The target was a DUF1918 domain-containing protein from Actinomycetes.

Target sequence: MKAQPGDWLIVERGDVDHHARRGRIEEVRGPDGTPPFVVQWSDSDHTVLVAPGPDAHVLTEAEATKSR

Starting antibody Fv, numbered sequentially along each chain: VH: EVQLVESGPALVKPTQTLTLTCSFSGFSLSDSNVFISWIRQPPGKALEWLALINPYPANDYITYSSSLKTRLTISKDTSKSQVVLTMTNMDPVDTATYYCARFRMESDGGGSYVDLWGRGTLVTVSS VL: QPVLTQPPSASGTPGQRVTISCSGSSSNIERNGASWYQQVPGTAPKLLIYGNSNRPSGVPDRFSGSKSATSASLAISGLQSEDEADYYCAAADLDDGGEFVFGGGTKLTVL

This is the structural model for those sequences.
Amino acid sequence: MKAQPGDWLIVERGDVDHHARRGRIEEVRGPDGTPPFVVQWSDSDHTVLVAPGPDAHVLTEAEATKSR
Amino acid sequence: EVQLVESGPALVKPTQTLTLTCSFSGFSLSDSNVFISWIRQPPGKALEWLALINPYPANDYITYSSSLKTRLTISKDTSKSQVVLTMTNMDPVDTATYYCARFRMESDGGGSYVDLWGRGTLVTVSS
Amino acid sequence: QPVLTQPPSASGTPGQRVTISCSGSSSNIERNGASWYQQVPGTAPKLLIYGNSNRPSGVPDRFSGSKSATSASLAISGLQSEDEADYYCAAADLDDGGEFVFGGGTKLTVL
């Protein structure tokens, strides 16, 4: 999984009552665009360092806007 | 079965370099939220985190304790499923149990945490 | 002083509820949440709580965790003699380049 600052991290939830979690990738801390990322979740006031698992994927800003 | 096994010398003389190896097994290497960390604990004292590395054959992601980073080097040999820590200029105050640990950075509200600890290895620094 | 501050000791009698505090900052607990570890003397630590309040499989539900602003708390209800151990909080700290930090530990005595 690779990303750039400005991309979006989408985390799929296994709970049928919850939508996928969305966060803007503010920084890429791994080499060559790889995890971990500093992520600003849409439902949070601050950033967090995450290493995405198999339940997550990256969208560019254009892709995330189109899928809204 | 997931296992973490520390190996290295039980006794080191002051000023020498300590080399510790963590041999790990039972991990899924496709699990990108898993890291290997080193943590130490002087006898009767608190836990102290030292360093972290991703254990699989991707580009290295490494962090060090800021207070010890000039003395620490962490590396991996993915063909052997091993992570190696070196710590230079050992001193008697560095006498501690050194733990290899599995570290996770969850993207789903779990945060960062250690979910599995090795049994630890005691390293004594003495003349 | 440890970056995360815990009381050095706590005590209770069997059946009581005990809480252990962990004081941090906006760069660690507030931003990244907290995890808690139990260490029985002479053994390696084990995970009790992650993500502020999640219990891994095998941890009794009498252990619970919470976070308020920059502080975290571990609660042990129905205290038992085997709960006598050292307890550590921990958190990632982004201001230090994503370091992980432990509290100083709390020795819990069951009277």

All structures were computer models, and the effects on binding were predicted from their interfaces rather than measured.

The first mutant changed G to D at position 109 of VH and ranked about level with the starting design. Neither had a reliably modelled binding mode, so the effect of an acid in this part of CDR-H3 could not be traced to any contact. The mutation was not kept.

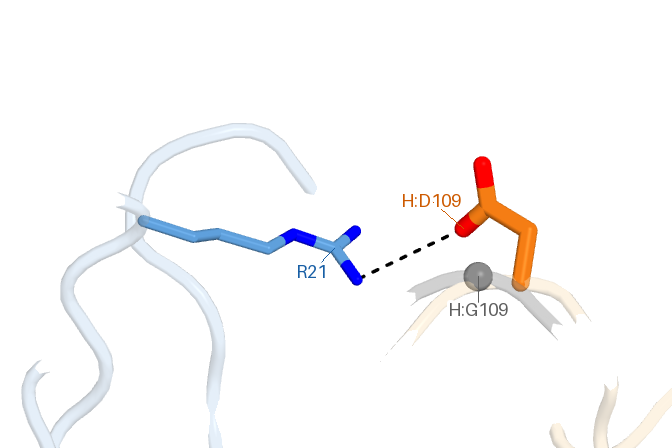
G to D at VH position 109 near target R21, with the old side chain in gray, the new one in orange and the target in blue. The close-ups each come from a single predicted structure, whose polar contacts are dashed; a bond that most other predictions lack is treated as absent in the text.

Changing S to N at position 112 of VH ranked better. The model now settled on a binding mode, with this CDR-H3 asparagine hydrogen-bonded to the backbone of target L49. The longer amide side chain may have reached a strand that serine could not. This mutant became the running best.

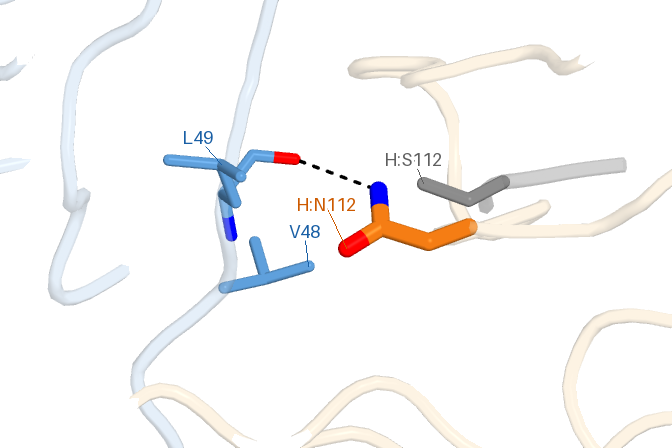
S to N at VH position 112, beside target V48 and L49.

The mutation Y to W at position 61 of VH came out behind in the prediction. The CDR-H2 tyrosine had rested against target R29 and P36, whereas with tryptophan the placement of the Fv became uncertain. The larger ring possibly fitted these loop residues less well, and tyrosine was retained.

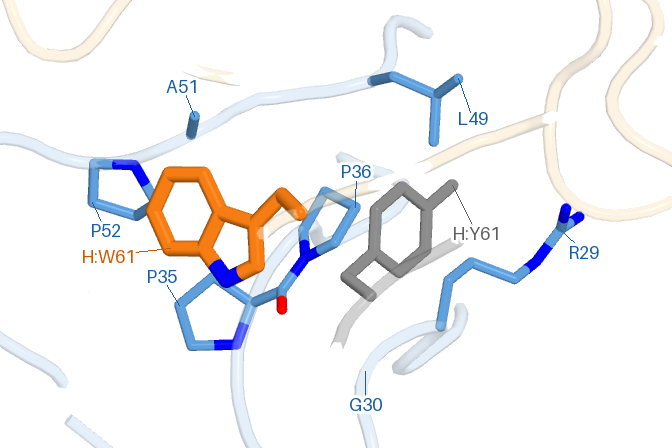
Y to W at VH position 61, with target R29, P36 and their neighbors.

Replacing G with A at position 97 of VL was computed to be roughly neutral. Both residues only grazed target R29 from CDR-L3. VL L94 gained contact with target V48, while VL R31 lost a hydrogen bond to target T47, changes that may have offset each other. Glycine stayed.

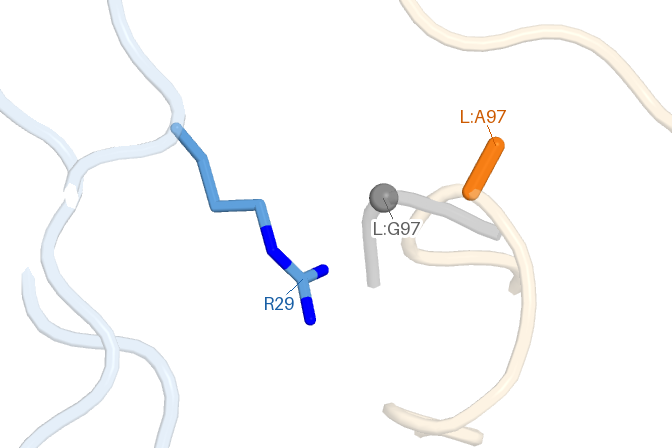
G to A at VL position 97, near target R29.

A triple mutant combined G to S at position 109 and N to E at position 112 of VH with N to D at position 32 of VL. It was far inferior by the score and was discarded. No dependable complex remained. VH G109 had only brushed target R21, and VL N32 target T47 and V48, but VH N112 had bonded to the target L49 backbone. Glutamate cannot donate a hydrogen bond as asparagine can, making it a plausible, though not isolated, cause.

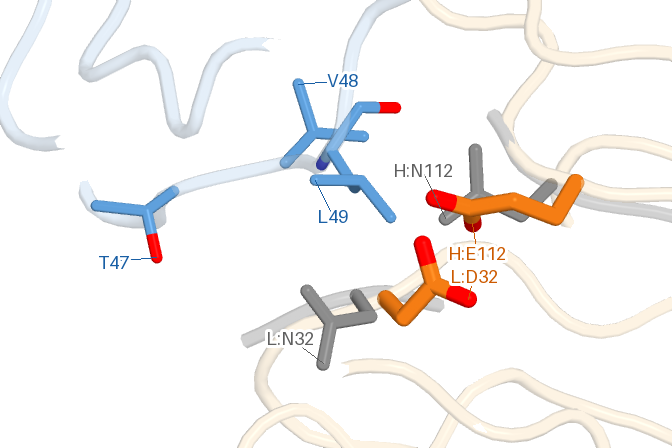
N to E at VH position 112 and N to D at VL position 32, with target T47, V48 and L49.

Another mutant carried F to K at position 35 and M to L at position 105 of VH, plus E to D at position 30 of VL. It underperformed badly in silico, leaving the running best unchanged. Before the binding mode was lost, VH F35 had lain against target A51, and VH M105 had covered target P36, L49, V50 and A51, with a main-chain hydrogen bond to A51. VL E30 had merely skimmed target H46. A charged lysine or a shorter, branched leucine may have suited this nonpolar patch poorly.

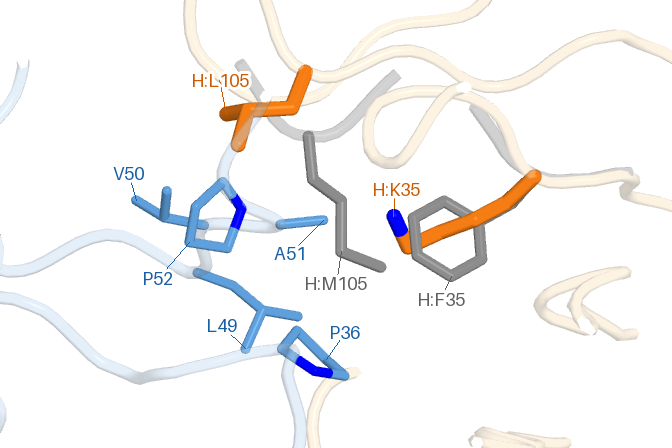
M to L at VH position 105 and F to K at VH position 35, laid onto the earlier design's pose with target P36 and L49 to P52.

In VL, N to D at position 32, L to I at position 94 and G to V at position 98 together came out ahead in the prediction. VL I94 kept its backbone hydrogen bond to target R29 and added packing against target V48 and L49. VL V98 also met target L49, while VL D32 had no consistent partner. Contacts formed with target R21, H46 and P52, although VH M105 lost its contact with target V50 and its bond to A51. Better burial of the hydrophobic strand may explain the gain. All three mutations were carried forward.

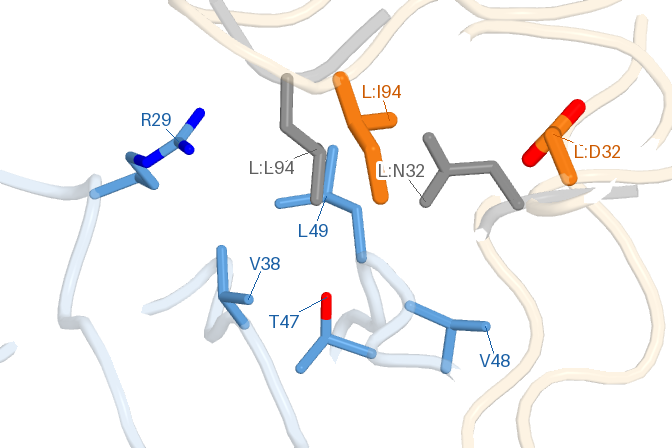
L to I at VL position 94 and N to D at VL position 32, with target R29, V38 and T47 to L49.

The combination of R to Y at position 104 and D to G at position 108 of VH with D to G at position 95 of VL outperformed the running best in silico and replaced it. VH position 104 had no lasting target contact in either form, and VH G108 preserved the backbone bond to target R21. VL G95 made a backbone hydrogen bond to target R29, which the aspartate had hardly reached. VH E106 gained a salt bridge with target R21 and a hydrogen bond to target W41. The glycines perhaps let both CDR3 loops settle more closely.

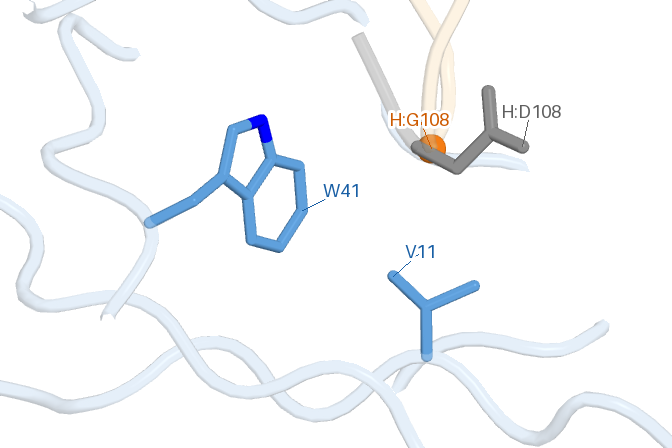
D to G at VH position 108, near target V11 and W41.

Mutating E to D at position 30 and D to S at position 32 of VL was computed to be strongly unfavorable, and neither was kept. VL position 30 stayed at the fringe of target H46. VL D32 had by then acquired a hydrogen bond to the target L49 backbone, which the shorter serine exchanged for a glancing contact with target T47. VH E106 also lost its contacts with target R21, W41 and V48. These losses probably outweighed new contacts from VH M105 and N112.

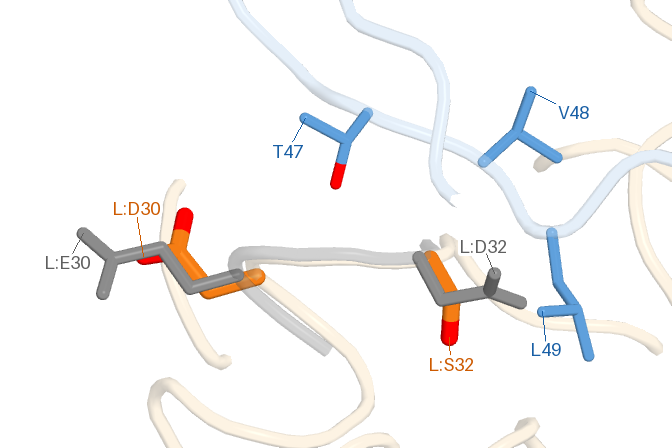
D to S at VL position 32 and E to D at VL position 30, with target T47, V48 and L49.

With R to K at position 31 and I to L at position 94 of VL, the design was superior by the score. VL K31 kept the salt bridge with target E27, remained near the like-charged target R29 and added contact with target V38. The restored VL L94 traded isoleucine's contact with target V38 for packing on target L49 and a backbone bond to R29. The slimmer lysine and the leucine may have shared this surface more comfortably. Both entered the running best.

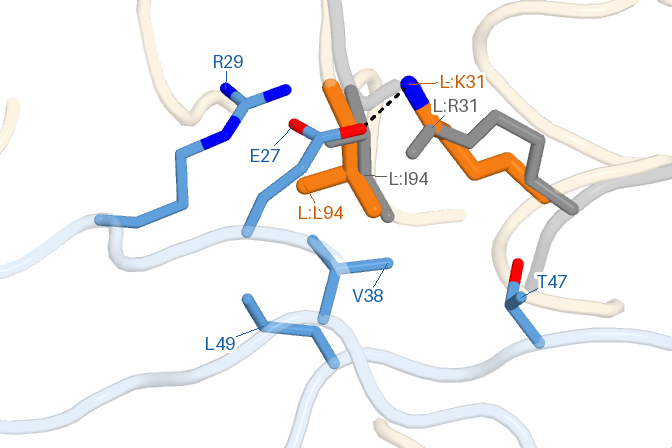
R to K at VL position 31 and I to L at VL position 94, with target E27, R29, V38, T47 and L49.

Pairing L to S at position 29 of VH with V to G at position 98 of VL ranked far worse, and the pair was dropped. The complex was no longer modelled reliably. Glycine removed the side chain that had leaned on target R29. VH L29 had no regular target contact, but this CDR-H1 position is often buried, so serine may have loosened the loop.

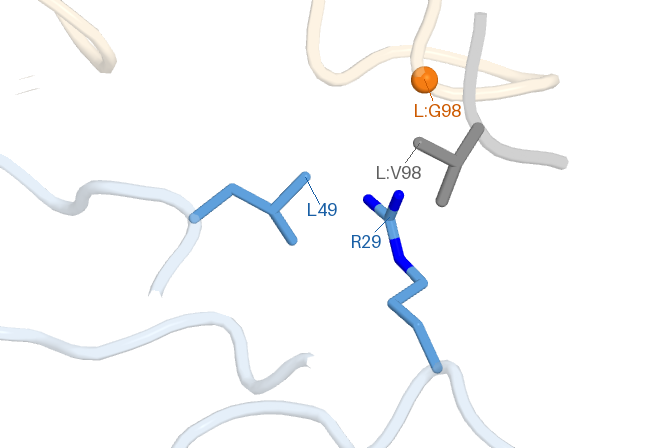
V to G at VL position 98, beside target R29 and L49.

The mutations Y to M at position 61 of VH, D to W at position 32 of VL and N to L at position 52 of VL fell far behind in the prediction and were not adopted. The binding mode became uncertain. VH Y61 had contacted target P36, VL D32 had bonded to the target L49 backbone, and VL N52 had lain at the edge of target H46. Losing the tyrosine ring or crowding the strand with tryptophan could each have been responsible.

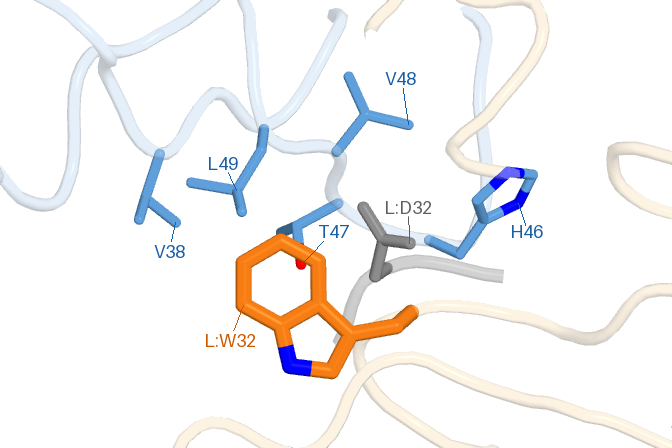
D to W at VL position 32, with target V38 and H46 to L49.

Changing V to I at position 34 of VH and A to P at position 92 of VL was computed to be favorable, and both were carried forward. Neither position engaged the target steadily before or after, so any effect was presumably indirect, perhaps through loop shape. VL D32 gained a backbone bond to target H46 and contact with target V48. VL K31 moved its main-chain pairing from target V48 to T47 and left target V38.

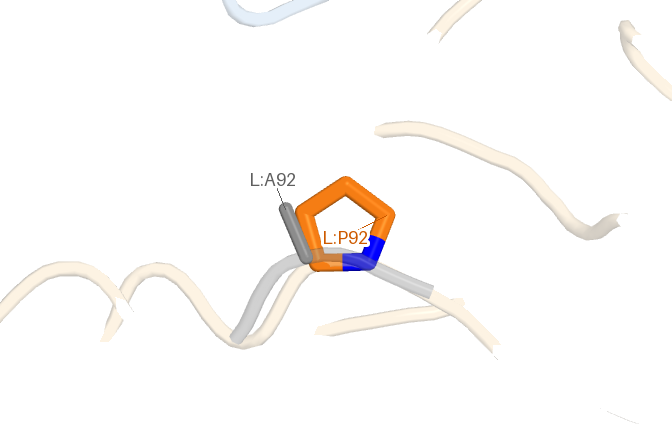
A to P at VL position 92, with no target residue close enough to be drawn.

Reverting G to D at position 108 of VH left the ranking essentially unchanged. In place of glycine's backbone bond to target R21, aspartate formed salt bridges with target R13 and R21 and touched target V11. The contacts did not explain the lack of gain, although exposed salt bridges often contribute little. The running best kept glycine.

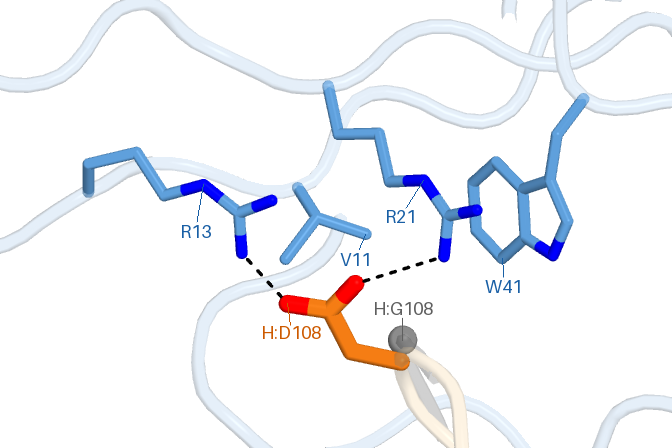
G to D at VH position 108, with target V11, R13, R21 and W41.

A double mutant in VH, E to F at position 106 and G to Y at position 108, was markedly inferior by the score and was set aside. The Fv shifted on the target. VH F106 gave up the bonds to target R21 and W41 and lay over target P36 and L49 to A51. VH Y108 spread across target V11, W41, V50 and P52, with hydrogen bonds to target W41, G53 and D55. Meanwhile VH S32, F35 and Y61 lost hold of target P52, A51 and P36, respectively. The rings apparently made contacts at the expense of the established fit.

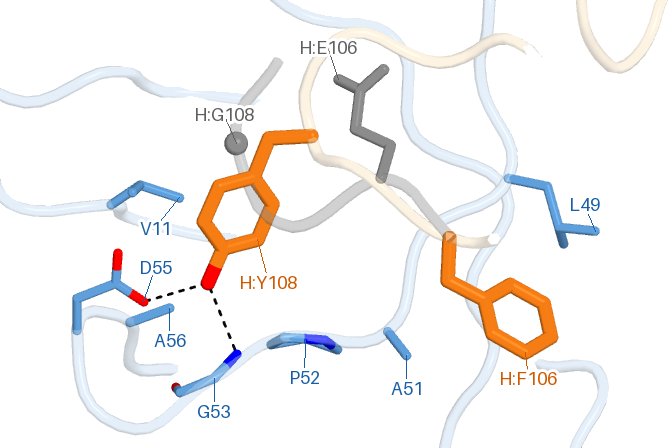
G to Y at VH position 108 and E to F at VH position 106, with target V11, L49, A51, P52, G53 and D55.

The best design overall was the mutant that introduced VH I34 and VL P92. It ranked far better than the start and had a confidently predicted interface.

Final sequence: VH: EVQLVESGPALVKPTQTLTLTCSFSGFSLSDSNIFISWIRQPPGKALEWLALINPYPANDYITYSSSLKTRLTISKDTSKSQVVLTMTNMDPVDTATYYCARFYMESGGGGNYVDLWGRGTLVTVSS VL: QPVLTQPPSASGTPGQRVTISCSGSSSNIEKDGASWYQQVPGTAPKLLIYGNSNRPSGVPDRFSGSKSATSASLAISGLQSEDEADYYCAAPDLGDGVEFVFGGGTKLTVL

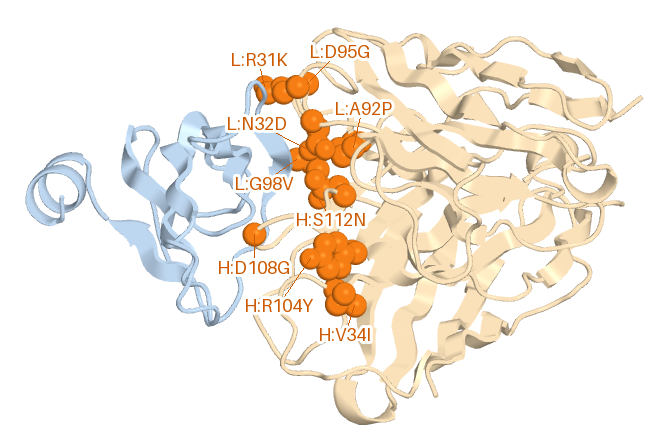
The whole final complex, with the target in pale blue, the binder in pale orange and side chains that differ from the start as orange spheres.

The predictions favored a binder that followed the target from H46 to P52 with backbone hydrogen bonds and covered its nonpolar side chains. VH M105, F35 and Y61 supplied flexible or aromatic packing around target P36 and L49 to A51, joined by VL L94. Compact polar residues, VH N112 and VL D32, bonded to the target L49 backbone, and VH S32 to that of target P52. Complementary charges flanked this patch, with acidic VH E106 meeting target R21 and W41, and basic VL K31 meeting target E27. Target R29 was held by the CDR-L3 backbone at VL L94, G95 and G97, and by the small hydrophobic VL V98.

The predictions disfavored tryptophan at VH position 61 and gave no reward for an acid in place of VH G108. Less certainly, because the mutations came in groups, they argued against aromatics at VH positions 106 and 108, replacing VH F35, M105 or N112, serine or tryptophan at VL position 32, and shortening VL E30 or V98.